# Reading an antibody interface with a Chromobacterium XRE regulator

The starting design is an antibody Fv, modelled against a helical patch and adjoining loop of an XRE family transcriptional regulator from Chromobacterium.

Starting design: VH: EVQLVESGGGLVQPGGSLRLSCAASGFTVDKYWIHWVRQAPGKGLEWVASIHPEEDITSYADSVKGRFTISADTSKNTAYLQMNSLRAEDTAVYYCARGLGEDVPVPFAKFYMAYWGQGTLVTVSS VL: DIQMTQSPSSLSASVGDRVTITCRASQSIDDNLAWYQQKPGKAPKLLIYSASNLQSGVPSRFSGSRSGTDFTLTISSLQPEDFATYYCQQLDGHFIYTFGQGTKVEIK

Target: MKLNTMTAQERKALAEAAGTDHVYLYQCGAGLRKPSPDLCRRIVKADPRFLLSDLRPDIWDANTSVAVSSNDECMNSEVQS

Modelled complex:
């Protein structure tokens, strides 16, 4: 799913739902701006047809990302010397 | 055939107002970026304002912010530039322009000013 | 805002000469640059878009290129009808457009 394939009305509705500005989403879809990681997460929450990798393929892999949560599980481990 | 025709230029005193029109044919104004660009006598080109009517986006040069308003009337297929609080430095030929179409496969195609009107002269003089 | 520095401000050349005009952006603008030609009393005409793409109907003697923030318009063999002023123009991501100061090309 891509921002530049949406109609102007669809993009305005997404902007409202994601808590952003429709001009900013137009800029992102046109390639003029890159959405922040936080905005990308809000977009996916507002419209589940989007993947994070659709919005920022330079940040997220379509298949998976190496999650910080695996490091968090390691950080729950005991102190060692 | 894409055509743009400006009108509404003339002589006005400082502090006065004018409204310029850009009548379009061969395309619908609401689907495109429409730009106003001005050129003072003997000087270079200066971008003034742009609008995408369907997207409800406007942009202005710092030199005109708060004084000029760009708008469009899709029922008349016409864009407008309302110019208030005019100054001598606003004296120029004012052009309207339209970007390239969606069939051009480059980023920002719609922003490259491929179609221009003939211009209309605005003279601000006491 | 991004500043565009265009050089030279004017030049004189003979028919058949290779002519080169340069614009420098004050910061990176990728390929987001156009070149326009303007003859006296006429509206500008788009020559080159996206740094190097030739607009429909423009003769192949015109070309554009980029090296970093330096953009070049080249006329490979100047013709009498190429008497004009040439402007570069950038687009940035905030819908701000900046023209260079212009280069007037005169035939000797």
């Amino acid at each position: 799913m891509k921002l530049n394939t949406m109609t102007a009305q669809e993009r305005k509705a997404l902007a409202e739902a994601a808590g952003t500005d429709h001009v900013y989403l137009y800029q992102c879809g046109a390639g003029l701006r890159k959405p922040s990681p936080d905005l990308c997460r809000r977009i996916v929450k507002a419209d589940p047809r989007f993947l994070l990798s659709d919005l920022r393929p330079d940040i997220w892999d379509a298949n998976t990302s190496v999650a910080v949560s695996s490091n968090d599980e390691c950080m729950n481990s005991e102190v060692q010397s | 055939e894409v055509q743009l025709v400006e009108s509404g230029g003339g002589l006005v005193q400082p502090g006065g107002s004018l409204r310029l029109s850009c009548a379009a044919s061969g395309f619908t104004v609401d689907k495109y970026w429409i730009h106003w660009v001005r050129q003072a006598p003997g000087k270079g080109l200066e971008w003034v304002a742009s609008i995408h009517p369907e997207e409800d986006i406007t942009s202005y040069a710092d030199s005109v912010k708060g004084r000029f308003t760009i708008s469009a009337d899709t029922s008349k297929n016409t864009a407008y530039l309302q110019m208030n609080s005019l100054r001598a430095e606003d004296t120029a030929v004012y052009y309207c322009a339209r970007g390239l179409g969606e069939d051009v496969p480059v980023p920002f195609a719609k922003f490259y000013m491929a179609y221009w009107g003939q211009g209309t002269l605005v003279t601000v003089s006491s | 805002d991004i500043q565009m520095t265009q050089s030279p401000s004017s030049l004189s050349a003979s028919v058949g000469d290779r002519v080169t005009i340069t614009c420098r952006a004050s910061q990176s603008i990728d390929d987001n640059l156009a070149w326009y030609q303007q003859k006296p009393g006429k509206a500008p005409k788009l020559l080159i878009y996206s740094a190097s793409n030739l607009q429909s109907g423009v003769p192949s003697r015109f070309s554009g290129s980029r090296s970093g923030t330096d953009f070049t318009l080249t006329i490979s063999s100047l013709q009498p009808e190429d008497f004009a002023t040439y402007y570069c123009q950038q687009l940035d991501g905030h819908f701000i457009y900046t023209f260079g100061q212009g280069t007037k090309v005169e035939i000797k």

Numbering runs sequentially along each chain, and binder residues carry a VH or VL label. VH W33, E55, I57 and F111 gather around target Y26, with VH E55 also forming a salt bridge to target R11. VH F108, VH F111 and VL L91 meet target L32 in the loop, while VL F95 spans both areas.

However plausible they look, all structures and binding effects here are computed, not measured. Each variant is made from the working design, the best so far, and compared with it.

## VH F111Y

Q: What does adding a hydroxyl to this CDR-H3 ring do?

A: VH F111Y leaves predicted affinity about the same and is not kept. Tyrosine retains the contact with target L32 but loses target Y26, while VH F108 shifts from target L32 to A30.

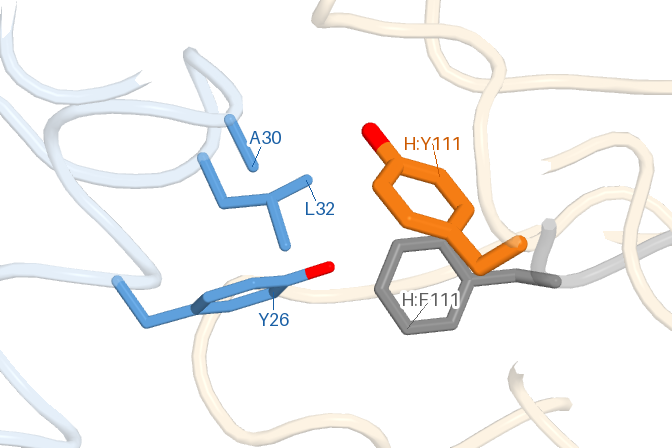
VH F111Y near target Y26, A30 and L32, with the old side chain gray, the new one orange and target residues blue. Here and below, any dashes link polar atoms that lie close in one sampled model; the text goes by what most predictions agree on, which may be fewer bonds.

## VL F95K

Q: How does lysine fare at this CDR-L3 position?

A: VL F95K is predicted to weaken binding. Phenylalanine lies against target V23, Y26, Q27 and L32, and the variant cannot be placed reliably. A charge probably suits this largely nonpolar surface poorly.

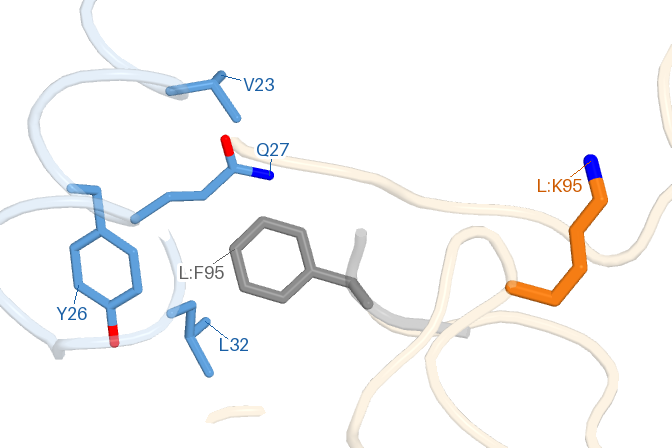
VL F95K overlaid on the earlier pose, with target V23, Y26, Q27 and L32.

## VH I57L + VL F95V

Q: What if both residues beside target V23 change but stay hydrophobic?

A: Predicted affinity falls with VH I57L + VL F95V. Both original residues contact target V23 and Y26, and the new arrangement is uncertain. Valine may be too short, though its effect cannot be separated from leucine's.

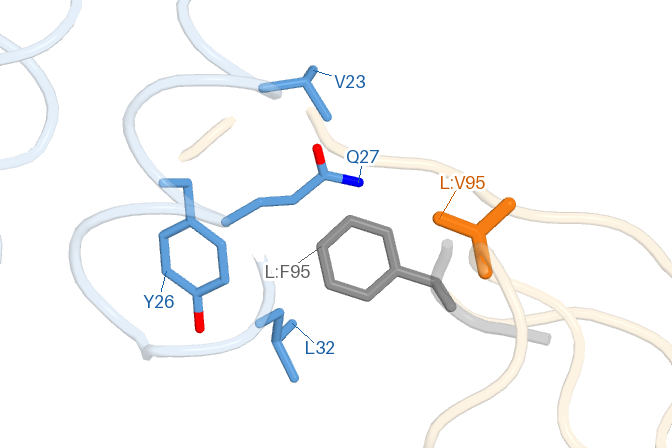
VL F95V overlaid on the earlier pose, with target V23, Y26, Q27 and L32.

## VH W33I + VH F111S

Q: What happens when two aromatics become smaller residues?

A: VH W33I + VH F111S is a poorer predicted binder, with no dependable pose. VH W33 rests against and hydrogen-bonds to target Y26, while VH F111 contacts target Y26 and L32. Removing both rings plausibly leaves the tyrosine poorly enclosed.

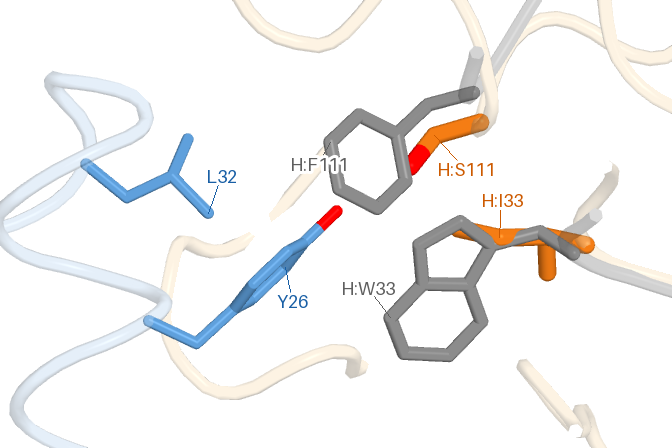
VH W33I + VH F111S with target Y26 and L32.

## VH E54D

Q: Does the length of this CDR-H2 acid matter?

A: VH E54D comes out about level in the prediction and is not adopted. Glutamate only grazes target A8 and K12. The variant's pose is unresolved, but keeping the charge at a peripheral site may be enough.

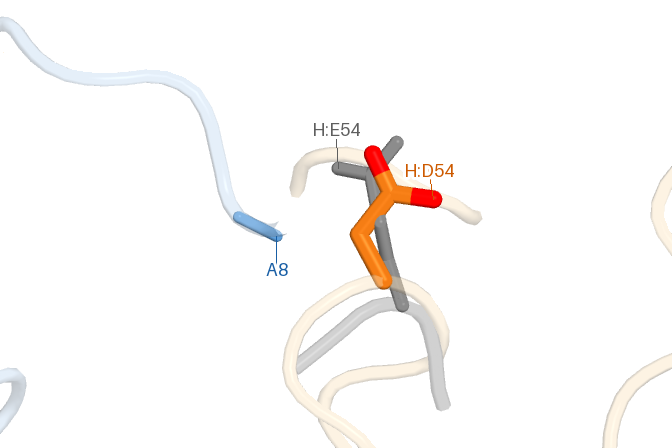
VH E54D with target A8.

## VH E55G + VH F108L

Q: What follows from trimming side chains at both ends of the interface?

A: VH E55G + VH F108L comes out behind in the prediction. Glycine cannot reproduce the salt bridge to target R11, and leucine replaces a ring lying on target G31 and L32. With no trustworthy pose, either loss could be responsible.

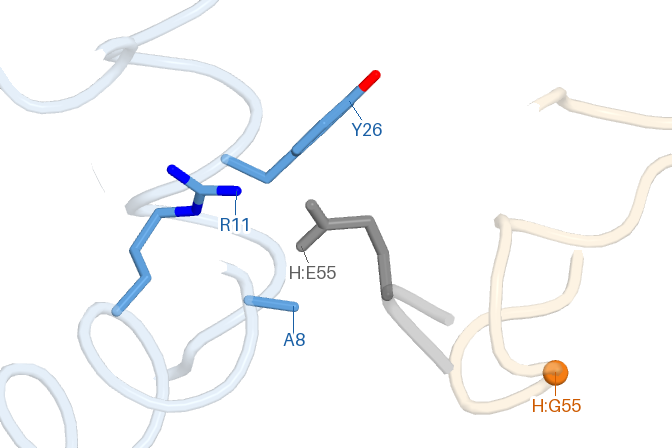
VH E55G overlaid on the earlier pose, with target A8, R11 and Y26.

## VH W33T + VH F108L + VH F111I

Q: How do branched side chains compare with these rings?

A: Predicted affinity falls for VH W33T + VH F108L + VH F111I. Together the rings cover target Y26, G31 and L32. Their smaller replacements presumably cover less, although where they settle is unclear.

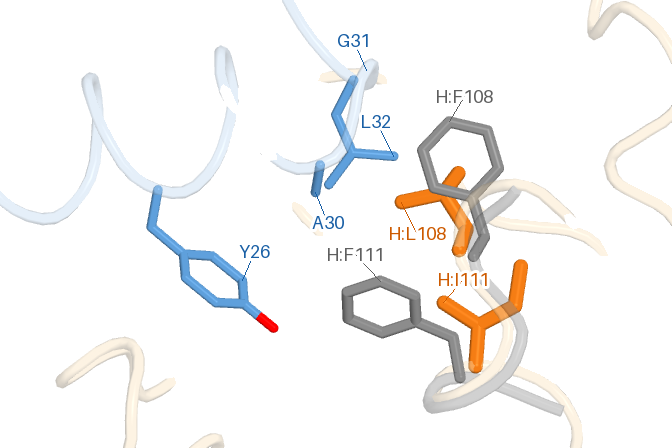
VH F108L + VH F111I overlaid on the earlier pose, with target Y26, A30, G31 and L32.

## VH E55M + VL D92V + VL F95Y

Q: What if two acids turn nonpolar and a ring gains a hydroxyl?

A: VH E55M + VL D92V + VL F95Y is predicted to weaken binding, and no clear pose emerges. Methionine cannot form the salt bridge with target R11, which is one possible cause. VL D92 only brushes target L32, but VL F95 is central, so its added hydroxyl could also matter.

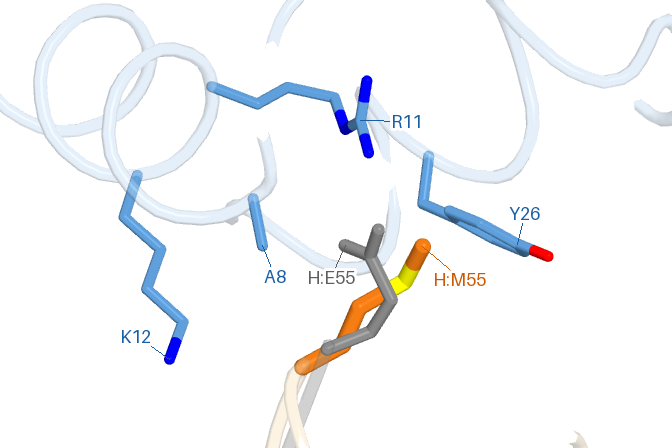
VH E55M overlaid on the earlier pose, with target A8, R11, K12 and Y26.

## VH E54M

Q: How does methionine do at the rim?

A: VH E54M makes a poorer predicted binder, of uncertain pose. Glutamate's faint contacts with target A8 and K12 hardly explain this. Since aspartate is tolerated, negative charge near target K12 may be what counts.

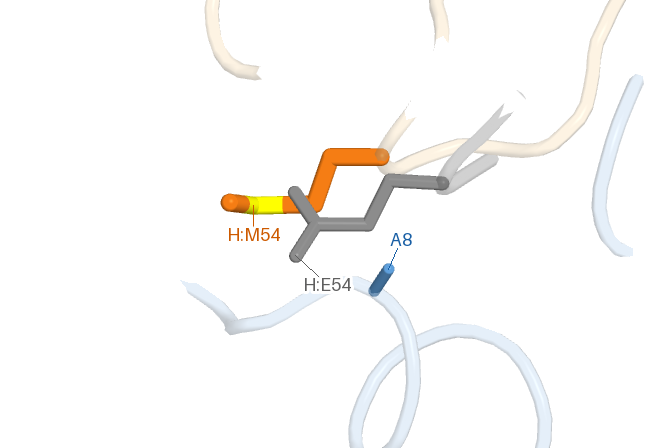
VH E54M with target A8.

## VH E55F + VH I57P

Q: What do phenylalanine and proline bring to CDR-H2?

A: With VH E55F + VH I57P, predicted affinity falls. The acid paired with target R11 disappears, as does the isoleucine against target V23 and Y26. Proline might also distort the backbone, but no reliable model shows this.

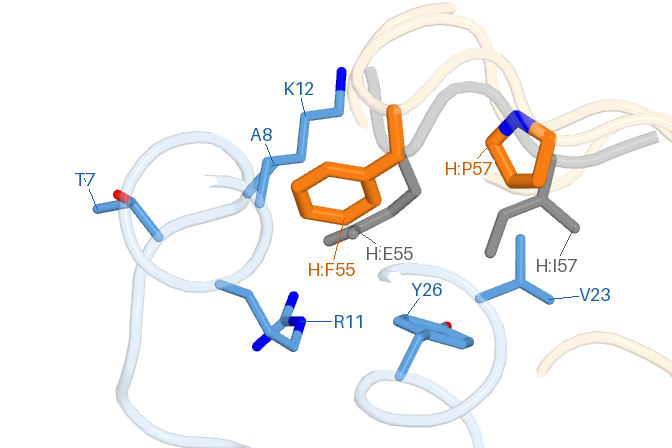
VH E55F + VH I57P overlaid on the earlier pose, with target A8, R11, V23, Y26 and neighbours.

## VH P107T + VH F108W + VL N32R

Q: What comes of changing CDR-H3 and CDR-L1 together?

A: Predicted affinity rises sharply with VH P107T + VH F108W + VL N32R, which becomes the working design. VL R32 reaches target L32 and VH T107 skims target A30, where their predecessors have no steady contact. VH W108 lies on target L32, whereas phenylalanine meets target G31 too. Fuller burial of the leucine may explain the gain, but no single mutation can be credited.

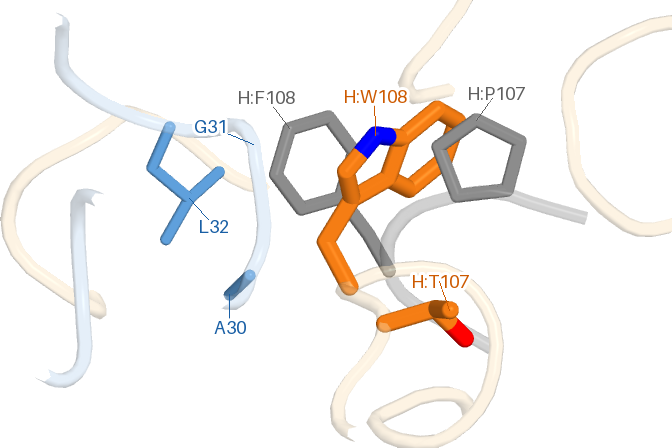
VH P107T + VH F108W with target A30, G31 and L32.

## VH D103V + VL F95Q

Q: What if one site becomes nonpolar and another polar?

A: VH D103V + VL F95Q comes out far behind in the prediction. VH 103 has no lasting target contact either way, while glutamine gives up target V23, Y26, Q27 and L32. VL G93 loses its backbone hydrogen bond to target Q27, and VH E54 leaves target A8. A new hydrogen bond from VL H94 to target R33 apparently cannot compensate.

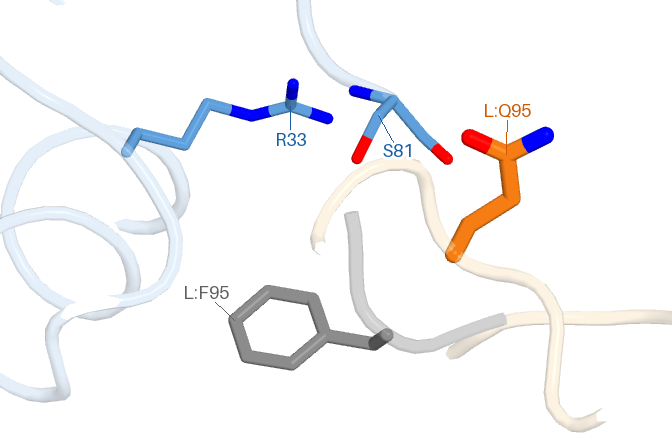
VL F95Q with target R33 and S81, the old binder overlaid on the new pose.

## VH E55D + VH D56L + VH W108E

Q: How does redistributing the acidic side chains play out?

A: VH E55D + VH D56L + VH W108E is a much poorer predicted binder. VH D55 preserves glutamate's contacts, including target R11, and VH 56 makes only marginal contact before and after. VH E108 abandons target L32 and merely brushes target A30 and G31, making lost hydrophobic cover the likeliest cause.

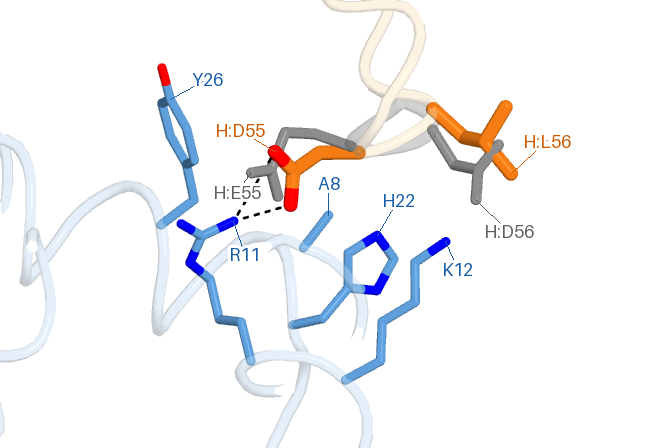
VH E55D + VH D56L with target A8, R11, K12, H22 and Y26.

## VL F95S

Q: What does a small polar residue do here on its own?

A: VL F95S is predicted to weaken binding greatly. Serine holds none of the ring's contacts with target V23, Y26, Q27 and L32, and VH E54 loses a backbone hydrogen bond with target K12. VH T107 and W108 gain contact with target A30, seemingly a poor exchange.

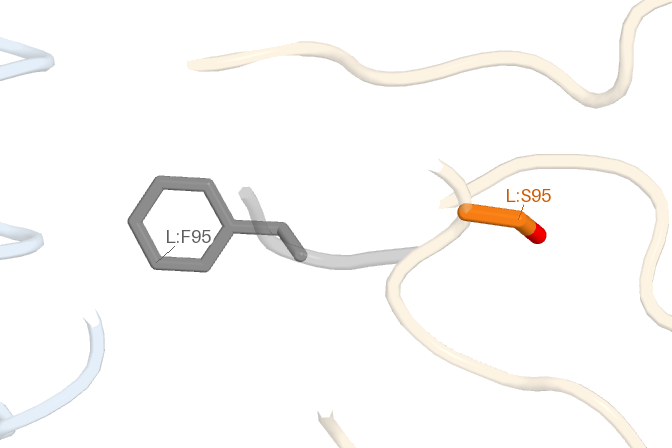
VL F95S, the old binder overlaid on the new pose, with no target residue near enough to draw.

## VH V106R + VL D30G

Q: Do positions without steady target contacts matter?

A: Predicted affinity falls with VH V106R + VL D30G. Neither new residue engages the target, yet VH W108 loses its contact with target L32. An indirect change in loop shape is a reasonable guess.

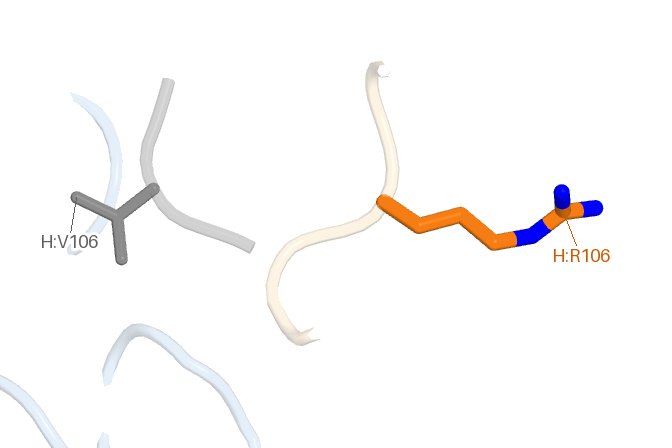
VH V106R, the old binder overlaid on the new pose, with no target residue near enough to draw.

## VL F95L

Q: How does leucine compare with phenylalanine?

A: VL F95L is predicted to strengthen binding and joins the working design. Leucine keeps target Q27 and L32 but releases target V23 and Y26, and VL L91 gains contact with target L32. VH E54 loses target A8, and VL G93 its backbone hydrogen bond to target Q27. These contacts do not fully explain the gain, though leucine may fit more snugly around target L32.

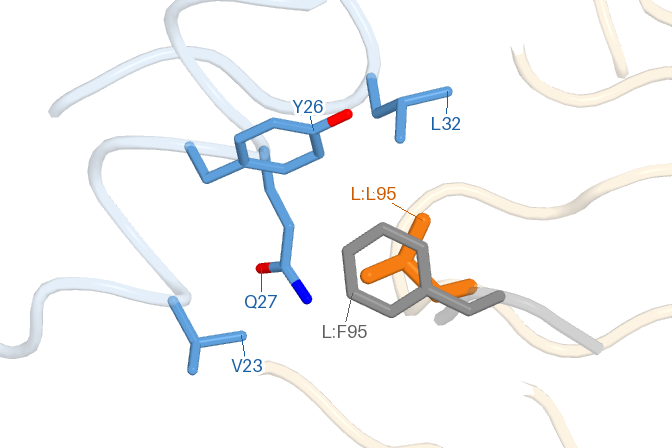
VL F95L with target V23, Y26, Q27 and L32.

## VH E55D + VH W108Q + VH F111M

Q: What if the acid shortens and two rings become flexible chains?

A: Predicted affinity falls steeply for VH E55D + VH W108Q + VH F111M. VH D55 still pairs with target R11 but loses target A8 and H22, and VH Q108 still meets target L32. VH M111 only grazes target Y26 and L32, where phenylalanine sits against target Y26 and A30. VL L91 loses target L32, while VH D56 gains target K12. The missing aromatic surface may be the main cost.

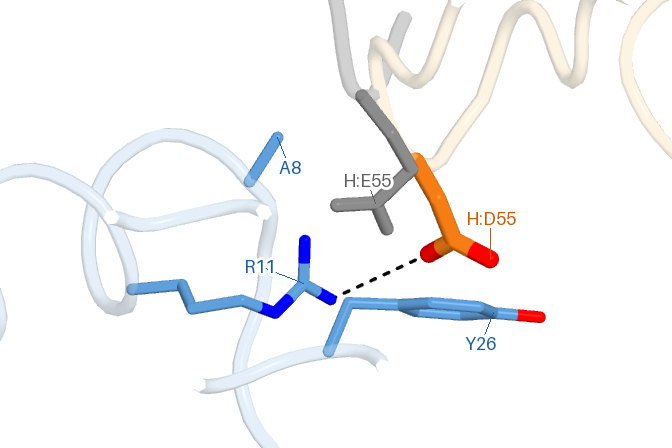
VH E55D with target A8, R11 and Y26.

## VH Y112F + VL H94Y

Q: What results from exchanging two rings for related ones?

A: VH Y112F + VL H94Y comes out ahead in the prediction and is carried forward. VL Y94 lies against target R33, as histidine does, and VH 112 has no steady target contact in either form. VH K110 gains a hydrogen bond to target Y26, while VL R32 leaves target L32. The new bond or a broader ring beside the arginine could help, but neither mutation is tested alone.

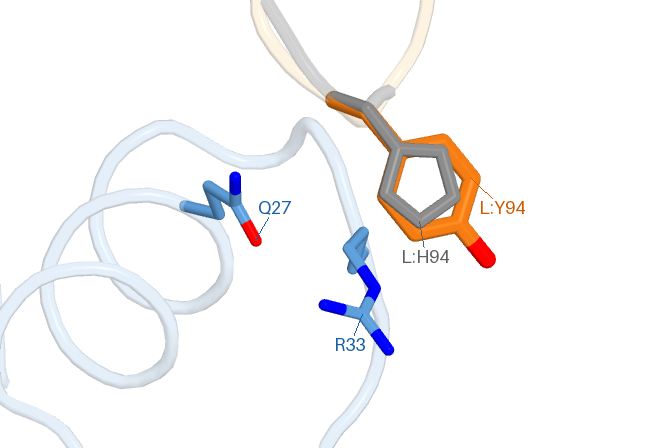
VL H94Y with target Q27 and R33.

## The final design and what the target favors

The best design overall carries VH P107T + VH F108W + VH Y112F + VL N32R + VL H94Y + VL F95L and is a far better predicted binder than the start.

Final design: VH: EVQLVESGGGLVQPGGSLRLSCAASGFTVDKYWIHWVRQAPGKGLEWVASIHPEEDITSYADSVKGRFTISADTSKNTAYLQMNSLRAEDTAVYYCARGLGEDVPVTWAKFFMAYWGQGTLVTVSS VL: DIQMTQSPSSLSASVGDRVTITCRASQSIDDRLAWYQQKPGKAPKLLIYSASNLQSGVPSRFSGSRSGTDFTLTISSLQPEDFATYYCQQLDGYLIYTFGQGTKVEIK

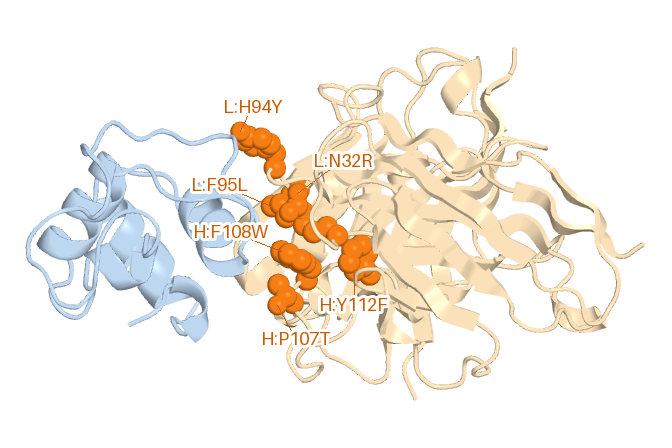
The whole final complex, with the target pale blue, the binder pale orange and side chains that differ from the start as orange spheres.

The predictions favor a hydrophobic enclosure of target Y26 and L32. In the confidently modelled final interface, VH W33, I57 and F111 surround target Y26, with hydrogen bonds from VH W33 and K110. VH W108, VH F111, VL L91 and VL L95 surround target L32, and VH W108 also hydrogen-bonds to the backbone of target A30. Aromatics appear preferred at VH 33, 108 and 111, although they are only ever removed alongside other mutations. VL 95 calls for a sizeable nonpolar side chain, with leucine ahead of phenylalanine.

At the edges, the predictions favor acids in CDR-H2, where VH E55 and D56 pair with target R11 and K12 and make backbone hydrogen bonds with target H22. On the other side, the best design sets a tyrosine at VL 94 against target R33.

The changes to avoid, by these predictions, are polar or charged residues at VL 95, loss of negative charge at VH 54 or 55, and combinations that strip the rings from around target Y26 and L32.